# Designing a minibinder against a SUI1 homolog

The target, protein translation factor SUI1 homolog (possibly one domain of it): MDLQDQLKNLFPDHEPETPEPTAAEKSDIWLQDDPIICKYEKRKGKPITILEGYNGAESDFKKLAKELKTKLSVGGSFKNGQIIIQGDYRDRIMTLLKEKGFSVKRVGG

The starting design, an 83-residue minibinder: SPMENLVRLRFPYTDENGNTYRVSVQIIAYKSSYKERIAQAALILMAHVNAAKTKKEAERLAEEFRRFMSDYGSVTIHMERIN

Computed backbone of the complex, before any changes:
């Protein structure tokens, strides 16, 4: 029995027509069980927020970095599996990550 | 909360050339009433993918699943070479 037949058995009213999902309903970023680690550091007197500990695809974490930089209108980079955000944005970033469904752990500060 | 409607599954797949991939399946159900059937659907996909001989066949199965399940949830499927 092929995949399509088995899926139809689970969803017997399924229509072959698929509407396009809205952007708000689409998720391209893997939600992991382990918390994302949110750290604070000062480098040469300047505050930075660091996100690490993501065990999904690197491309997903890079998408998250871009989204955060856009939403916060801040500079930042992606390096060595870490998202680095200029400024102390821990509270705002933790709120955004939790809204997306991530567990988050605050470390330092 | 997306976590209340989350269904996810992660499993290894090895093609007939010995290449191993980590397959990650995530569906955020549009309705809580879909969750149980979505979980069963994800297990069915895993069985089909593990029977696939080539990565291309596994990818076709994943795309077929994604299209079907898009009526019931937001679907993310990743297949990453791990060896």

The site has two parts. The binder's two helices meet a greasy stretch of the target that includes L3, L7, L10 and F11. The binder's three strands meet a target loop running from S27 to D33, where W30 and L31 sit between acidic residues, and reach as far as target D60.

The structures and effects described here all come from computation, so they are plausible but unverified. Each round makes one mutation in the parent, the best design so far.

## Round 1: S74P

What happens when binder S74, in the third strand, becomes proline?

Prediction: Computed binding stays about level. The serine hydrogen-bonds to the backbone of target E25 and S27, whereas proline, which has no hydrogen to donate, just rests against E25. Those bonds may be worth little, or the new contact may offset their loss. The parent is unchanged.

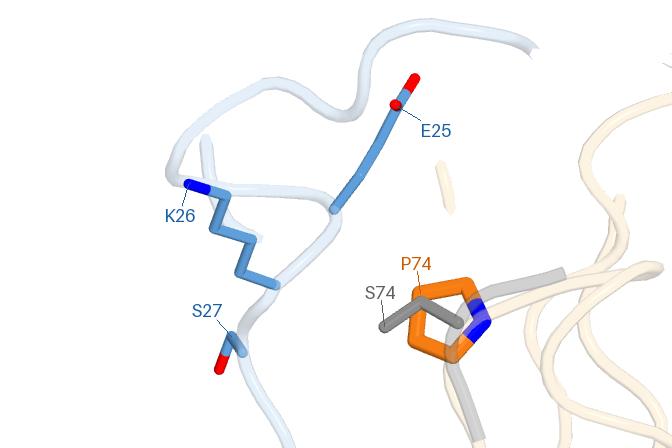
S74P beside target E25, K26 and S27, with the old side chain in gray, the new one in orange and target residues in blue. These views use one predicted model apiece and draw its polar contacts as dashes; the description keeps to bonds found in a majority of the models.

## Round 2: S24Y

How does tyrosine compare with serine at binder position 24, in the second strand?

Prediction: Tyrosine outperforms serine in silico. The serine touches only target W30, while the larger ring keeps that contact and extends to G56 and A57. These small residues leave room for a flat ring, which probably covers surface that serine cannot reach. Binder E80 also gains a hydrogen bond to the backbone of target E58. S24Y is carried forward.

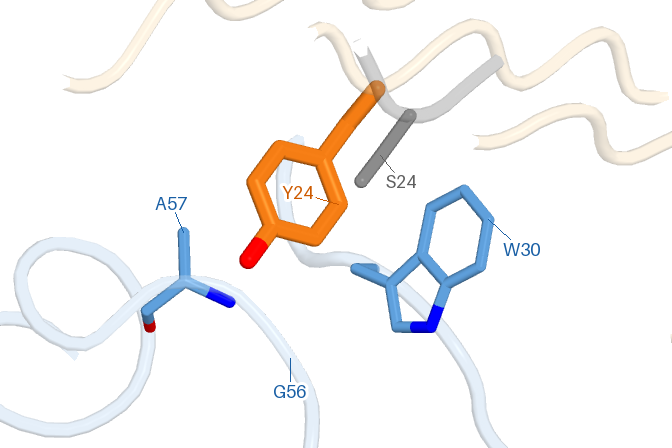
S24Y with target W30, G56 and A57.

## Round 3: S74P

What does S74P do now that the parent carries Y24?

Prediction: The mutation is again predicted to be harmless, with no benefit. Serine's hydrogen bond to the target E25 backbone goes, and this time proline makes no lasting contact. Binder D71 picks up a hydrogen bond to target H14. Together with round 1, this suggests that little depends on the serine, though the parent keeps it.

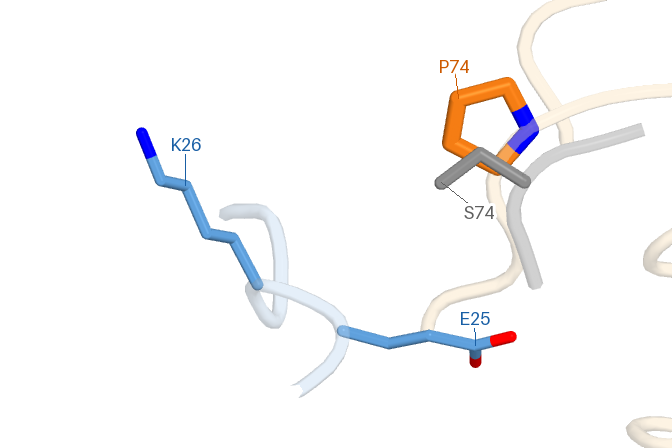
S74P near target E25 and K26.

## Round 4: M3R

Binder M3 lies in the loop before the first strand. What follows if it becomes arginine?

Prediction: Computed binding goes up. In the parent, methionine leans on target L31. Arginine instead forms a salt bridge with D33, hydrogen-bonds to the backbone of Q32 and G101, and lies against G101. Its long, positive side chain seems well suited to a patch offering an acid and backbone oxygens. Binder P2 also comes to touch target K100. M3R joins the parent.

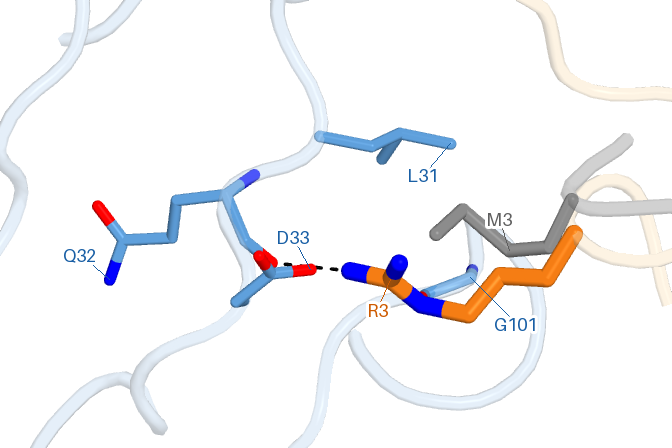
M3R with target L31, Q32, D33 and G101.

## Round 5: L9V

Does it matter whether binder position 9, in the first strand, holds leucine or valine?

Prediction: The two perform about equally in silico. Each only grazes target W30, so the shorter side chain gives up little at the interface. L9 stays.

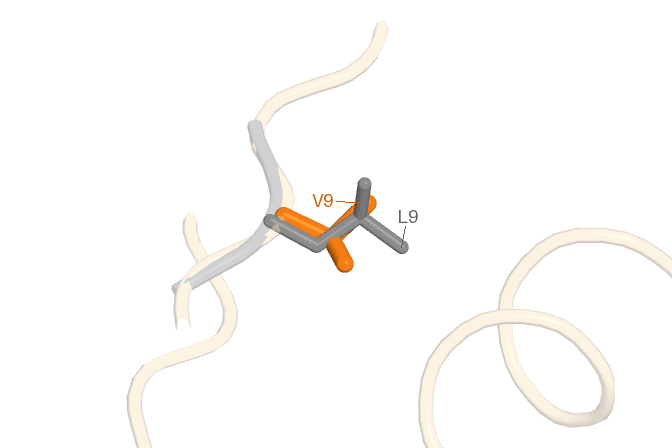
L9V, with no target residue close enough to be drawn.

## Round 6: H78R

What is the effect of replacing binder H78, in the third strand, with arginine?

Prediction: Predicted binding is stronger. Histidine touches and hydrogen-bonds to target D60. Arginine forms salt bridges with both D28 and D60, hydrogen-bonds to the D28 backbone, and lies against A57 and D60. Its reach and dependable positive charge probably let it span these acids, outweighing any repulsion from nearby target K63. Elsewhere, binder Q26 gains contact with target L31, and binder P2 leaves target K100. H78R is carried forward.

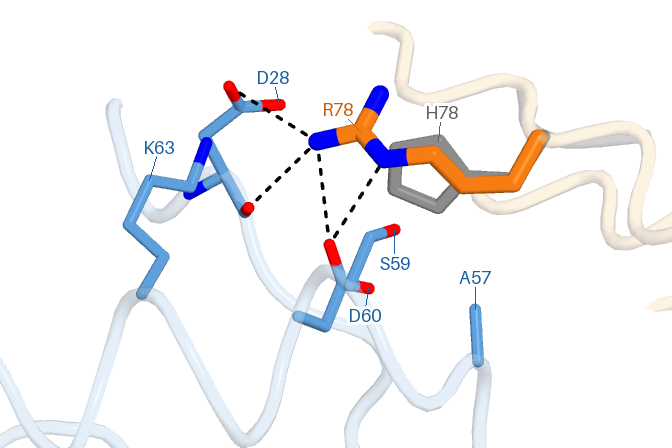
H78R among target D28, A57, S59, D60 and K63.

## Round 7: H48R

And how does the same substitution fare at binder H48, in the first helix?

Prediction: The predicted effect is neutral. Both side chains sit against target D2 and L3 and hydrogen-bond to Q6. Arginine adds a hydrogen bond to the backbone of target M1, while binder Y30 loses touch with target P21. No salt bridge forms with D2, and a bond to a chain end, which is usually mobile, may add little. The parent keeps H48.

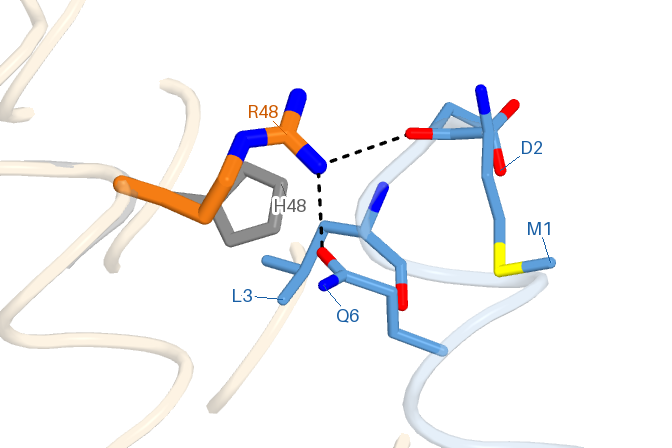
H48R with target M1, D2, L3 and Q6.

## Round 8: A41F

What happens when binder A41, in the first helix, grows into phenylalanine?

Prediction: The mutant underperforms in silico. Alanine only brushes target L7 and L10, and the ring presses against L7, L10 and F11. Its neighbors lose out, however: binder R37 drops its hydrogen bond to the target L10 backbone, binder Q40 leaves L10, and binder F65 leaves L7. The ring has suitable chemistry for this greasy surface but probably crowds it. A41 remains.

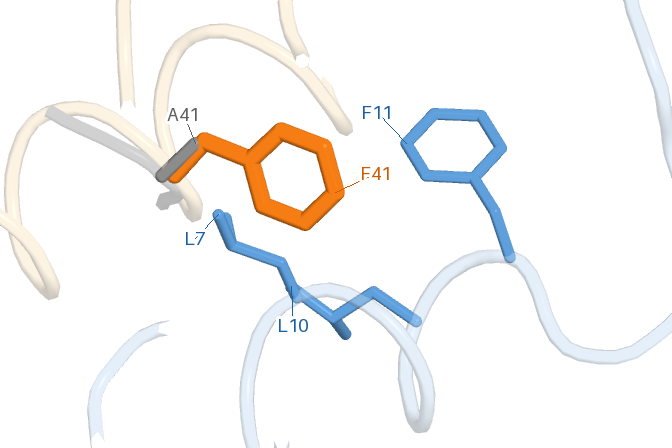
A41F facing target L7, L10 and F11.

## Round 9: Y72F

What does removing the hydroxyl of binder Y72, in the second helix, do?

Prediction: Computed binding hardly moves. Phenylalanine still lies against target F11 and H14 but cannot make tyrosine's hydrogen bond to H14. The bond from binder R37 to the target L10 backbone also disappears. The hydroxyl looks dispensable as long as the ring is present. Y72 stays.

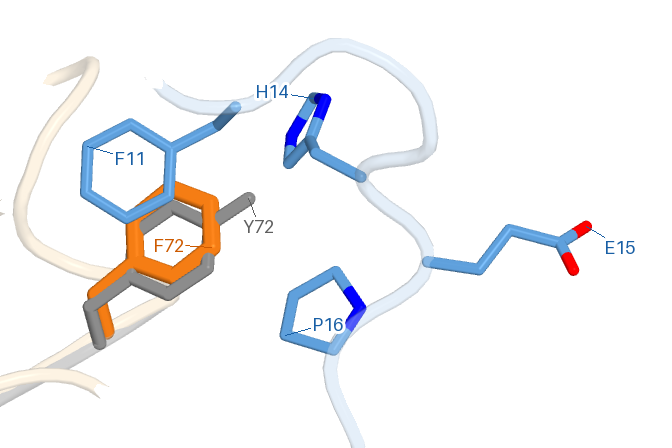
Y72F with target F11, H14, E15 and P16.

## Round 10: E64K

How does the design respond to a charge reversal at binder E64, in the second helix?

Prediction: The swap is predicted to be harmless. Glutamate touches target L3 and hydrogen-bonds to the Q4 backbone, whereas lysine scarcely reaches either. Binder D71 also stops resting against target H14. Neither residue at 64 forms a salt bridge with the target, which may be why the charge matters so little. The parent is unchanged.

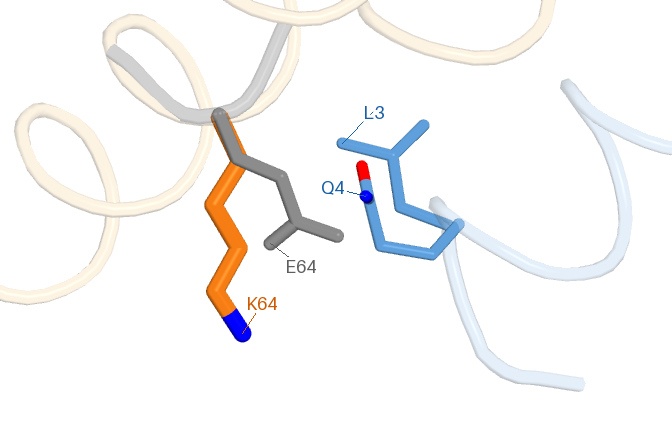
E64K near target L3 and Q4.

## Round 11: Q40F

What if binder Q40, in the first helix, becomes phenylalanine?

Prediction: Predicted binding is much the same. Glutamine and phenylalanine both lie against target L10, and binder Y30 loses its contact with target P21. The ring finds no new partner, so its extra hydrophobic surface apparently goes unused. Q40 is retained.

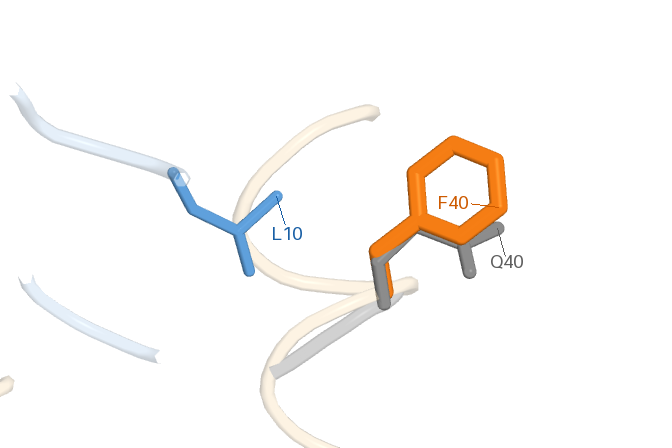
Q40F beside target L10.

## Round 12: S1N

What comes of changing the binder's first residue from serine to asparagine?

Prediction: The mutant is on a par with the parent in silico. Neither residue holds a steady contact with the target. Binder P2 settles against target L31, with no evident benefit. S1 stays.

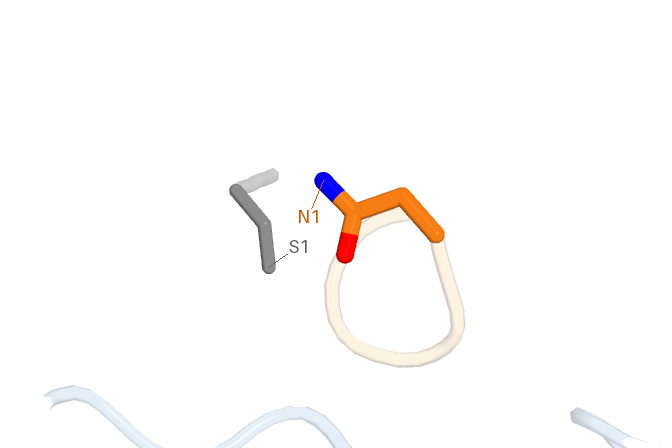
S1N, with the old binder laid onto the new pose and no target residue close enough to be drawn.

## Round 13: R8E

What does a charge reversal do at binder R8, in the first strand?

Prediction: Computed binding goes down sharply. Arginine lies along target W30, hydrogen-bonds to the L31 backbone and forms a salt bridge with D33. Glutamate keeps only the W30 contact, and its negative charge probably repels D33. The losses spread: binder L6 leaves target L31, and binder R10 and Q26 lose their hydrogen bonds to the backbone of target N55 and I29, respectively. R8 appears to anchor this part of the interface, and it is kept.

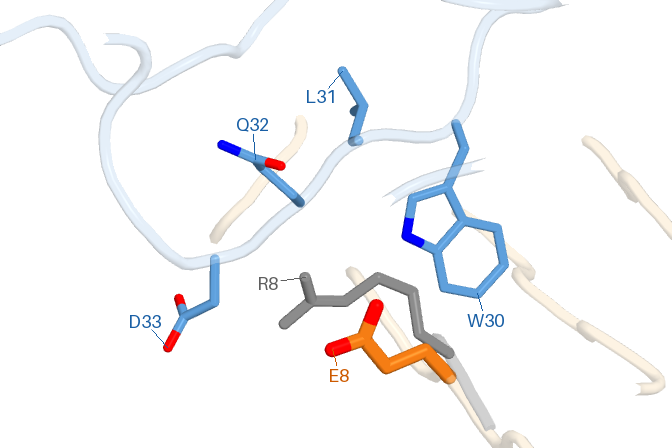
R8E with target W30, L31, Q32 and D33.

## Round 14: F65L

How does leucine compare with phenylalanine at binder position 65, in the second helix?

Prediction: The predicted effect is negligible. Leucine preserves the contact with target L7, suggesting that a nonpolar side chain serves here without being aromatic. Binder Y30 loses contact with target P21, and binder D71 its hydrogen bond to target H14, at no clear cost. F65 remains.

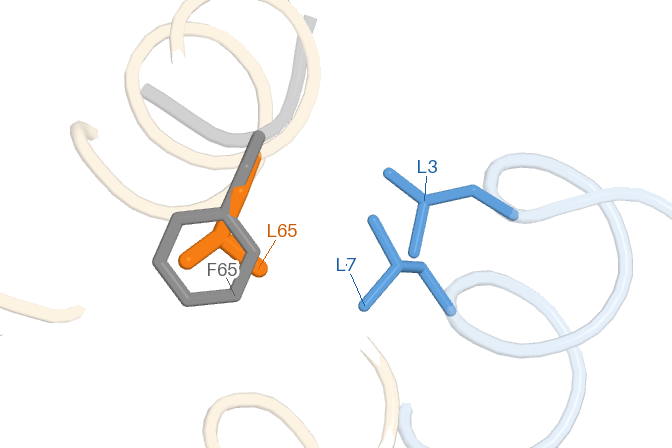
F65L near target L3 and L7.

## Round 15: D71E

What happens when binder D71, in the second helix, is lengthened to glutamate?

Prediction: Computed binding holds about steady. Either acid touches and hydrogen-bonds to target H14, but only aspartate also bonds to T18. Binder P2 gains contact with target L31. The T18 bond seems to count for little, and the parent keeps D71.

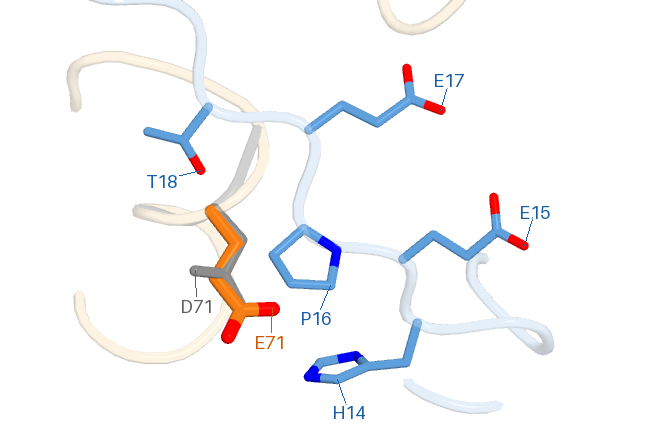
D71E with target H14, E15, P16, E17 and T18.

## Round 16: V25R

What is the effect of arginine in place of binder V25, in the second strand?

Prediction: Predicted binding is weaker. Both residues only skim target W30. Binder F65 gains contact with target L3 and binder Y30 loses target P21, shifts that do not explain the decline. Side chains alternate along a strand, so position 25 probably points away from the face that Y24 and Q26 present, and a long, charged residue may disturb the binder's own core. V25 stays.

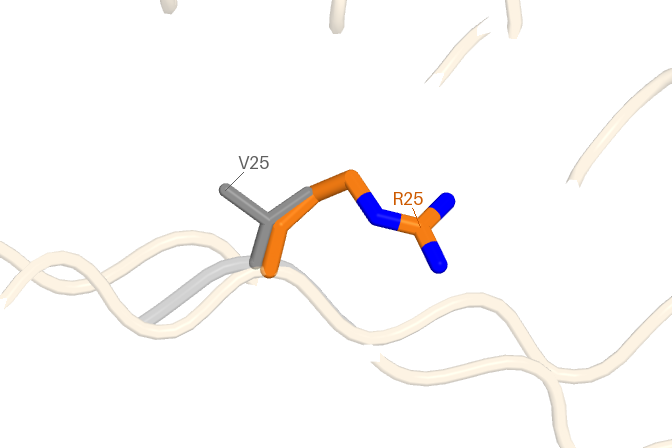
V25R, with no target residue close enough to be drawn.

## The best design

The best design is the parent from round 6: SPRENLVRLRFPYTDENGNTYRVYVQIIAYKSSYKERIAQAALILMAHVNAAKTKKEAERLAEEFRRFMSDYGSVTIRMERIN

It carries S24Y, M3R and H78R. It outperforms the starting design by a wide margin in silico, and its interface is predicted with confidence.

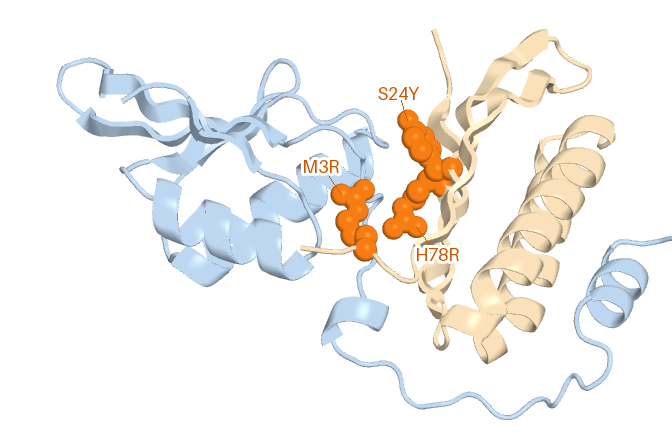
The whole final complex, with the target in pale blue, the binder in pale orange and the side chains that differ from the start as orange spheres.

## What this target wants from a binder

The predictions favor long, positive side chains that reach the target's acids: binder R3 and R8 at D33, and binder R78 between D28 and D60. They also favor tyrosine at binder position 24, covering target W30, G56 and A57. Nearby, binder R10 and Q26 touch W30 and bond to the target backbone, though neither is tested by mutation.

On the helical side, the modelled interface rests on binder I44, L61, F65, F68, M69 and Y72, which cover target L3, L7, L10 and F11. Mostly nonpolar side chains seem to suit this surface, with leucine acceptable at 65 and phenylalanine at 72. The substitutions tried at binder positions 1, 9, 40, 48, 64, 71 and 74 make little predicted difference.

The predictions argue against an acid at binder position 8, a bulky ring in place of the small A41, and arginine in place of V25. They favor added charge or size where it finds a partner on the target without displacing its neighbors.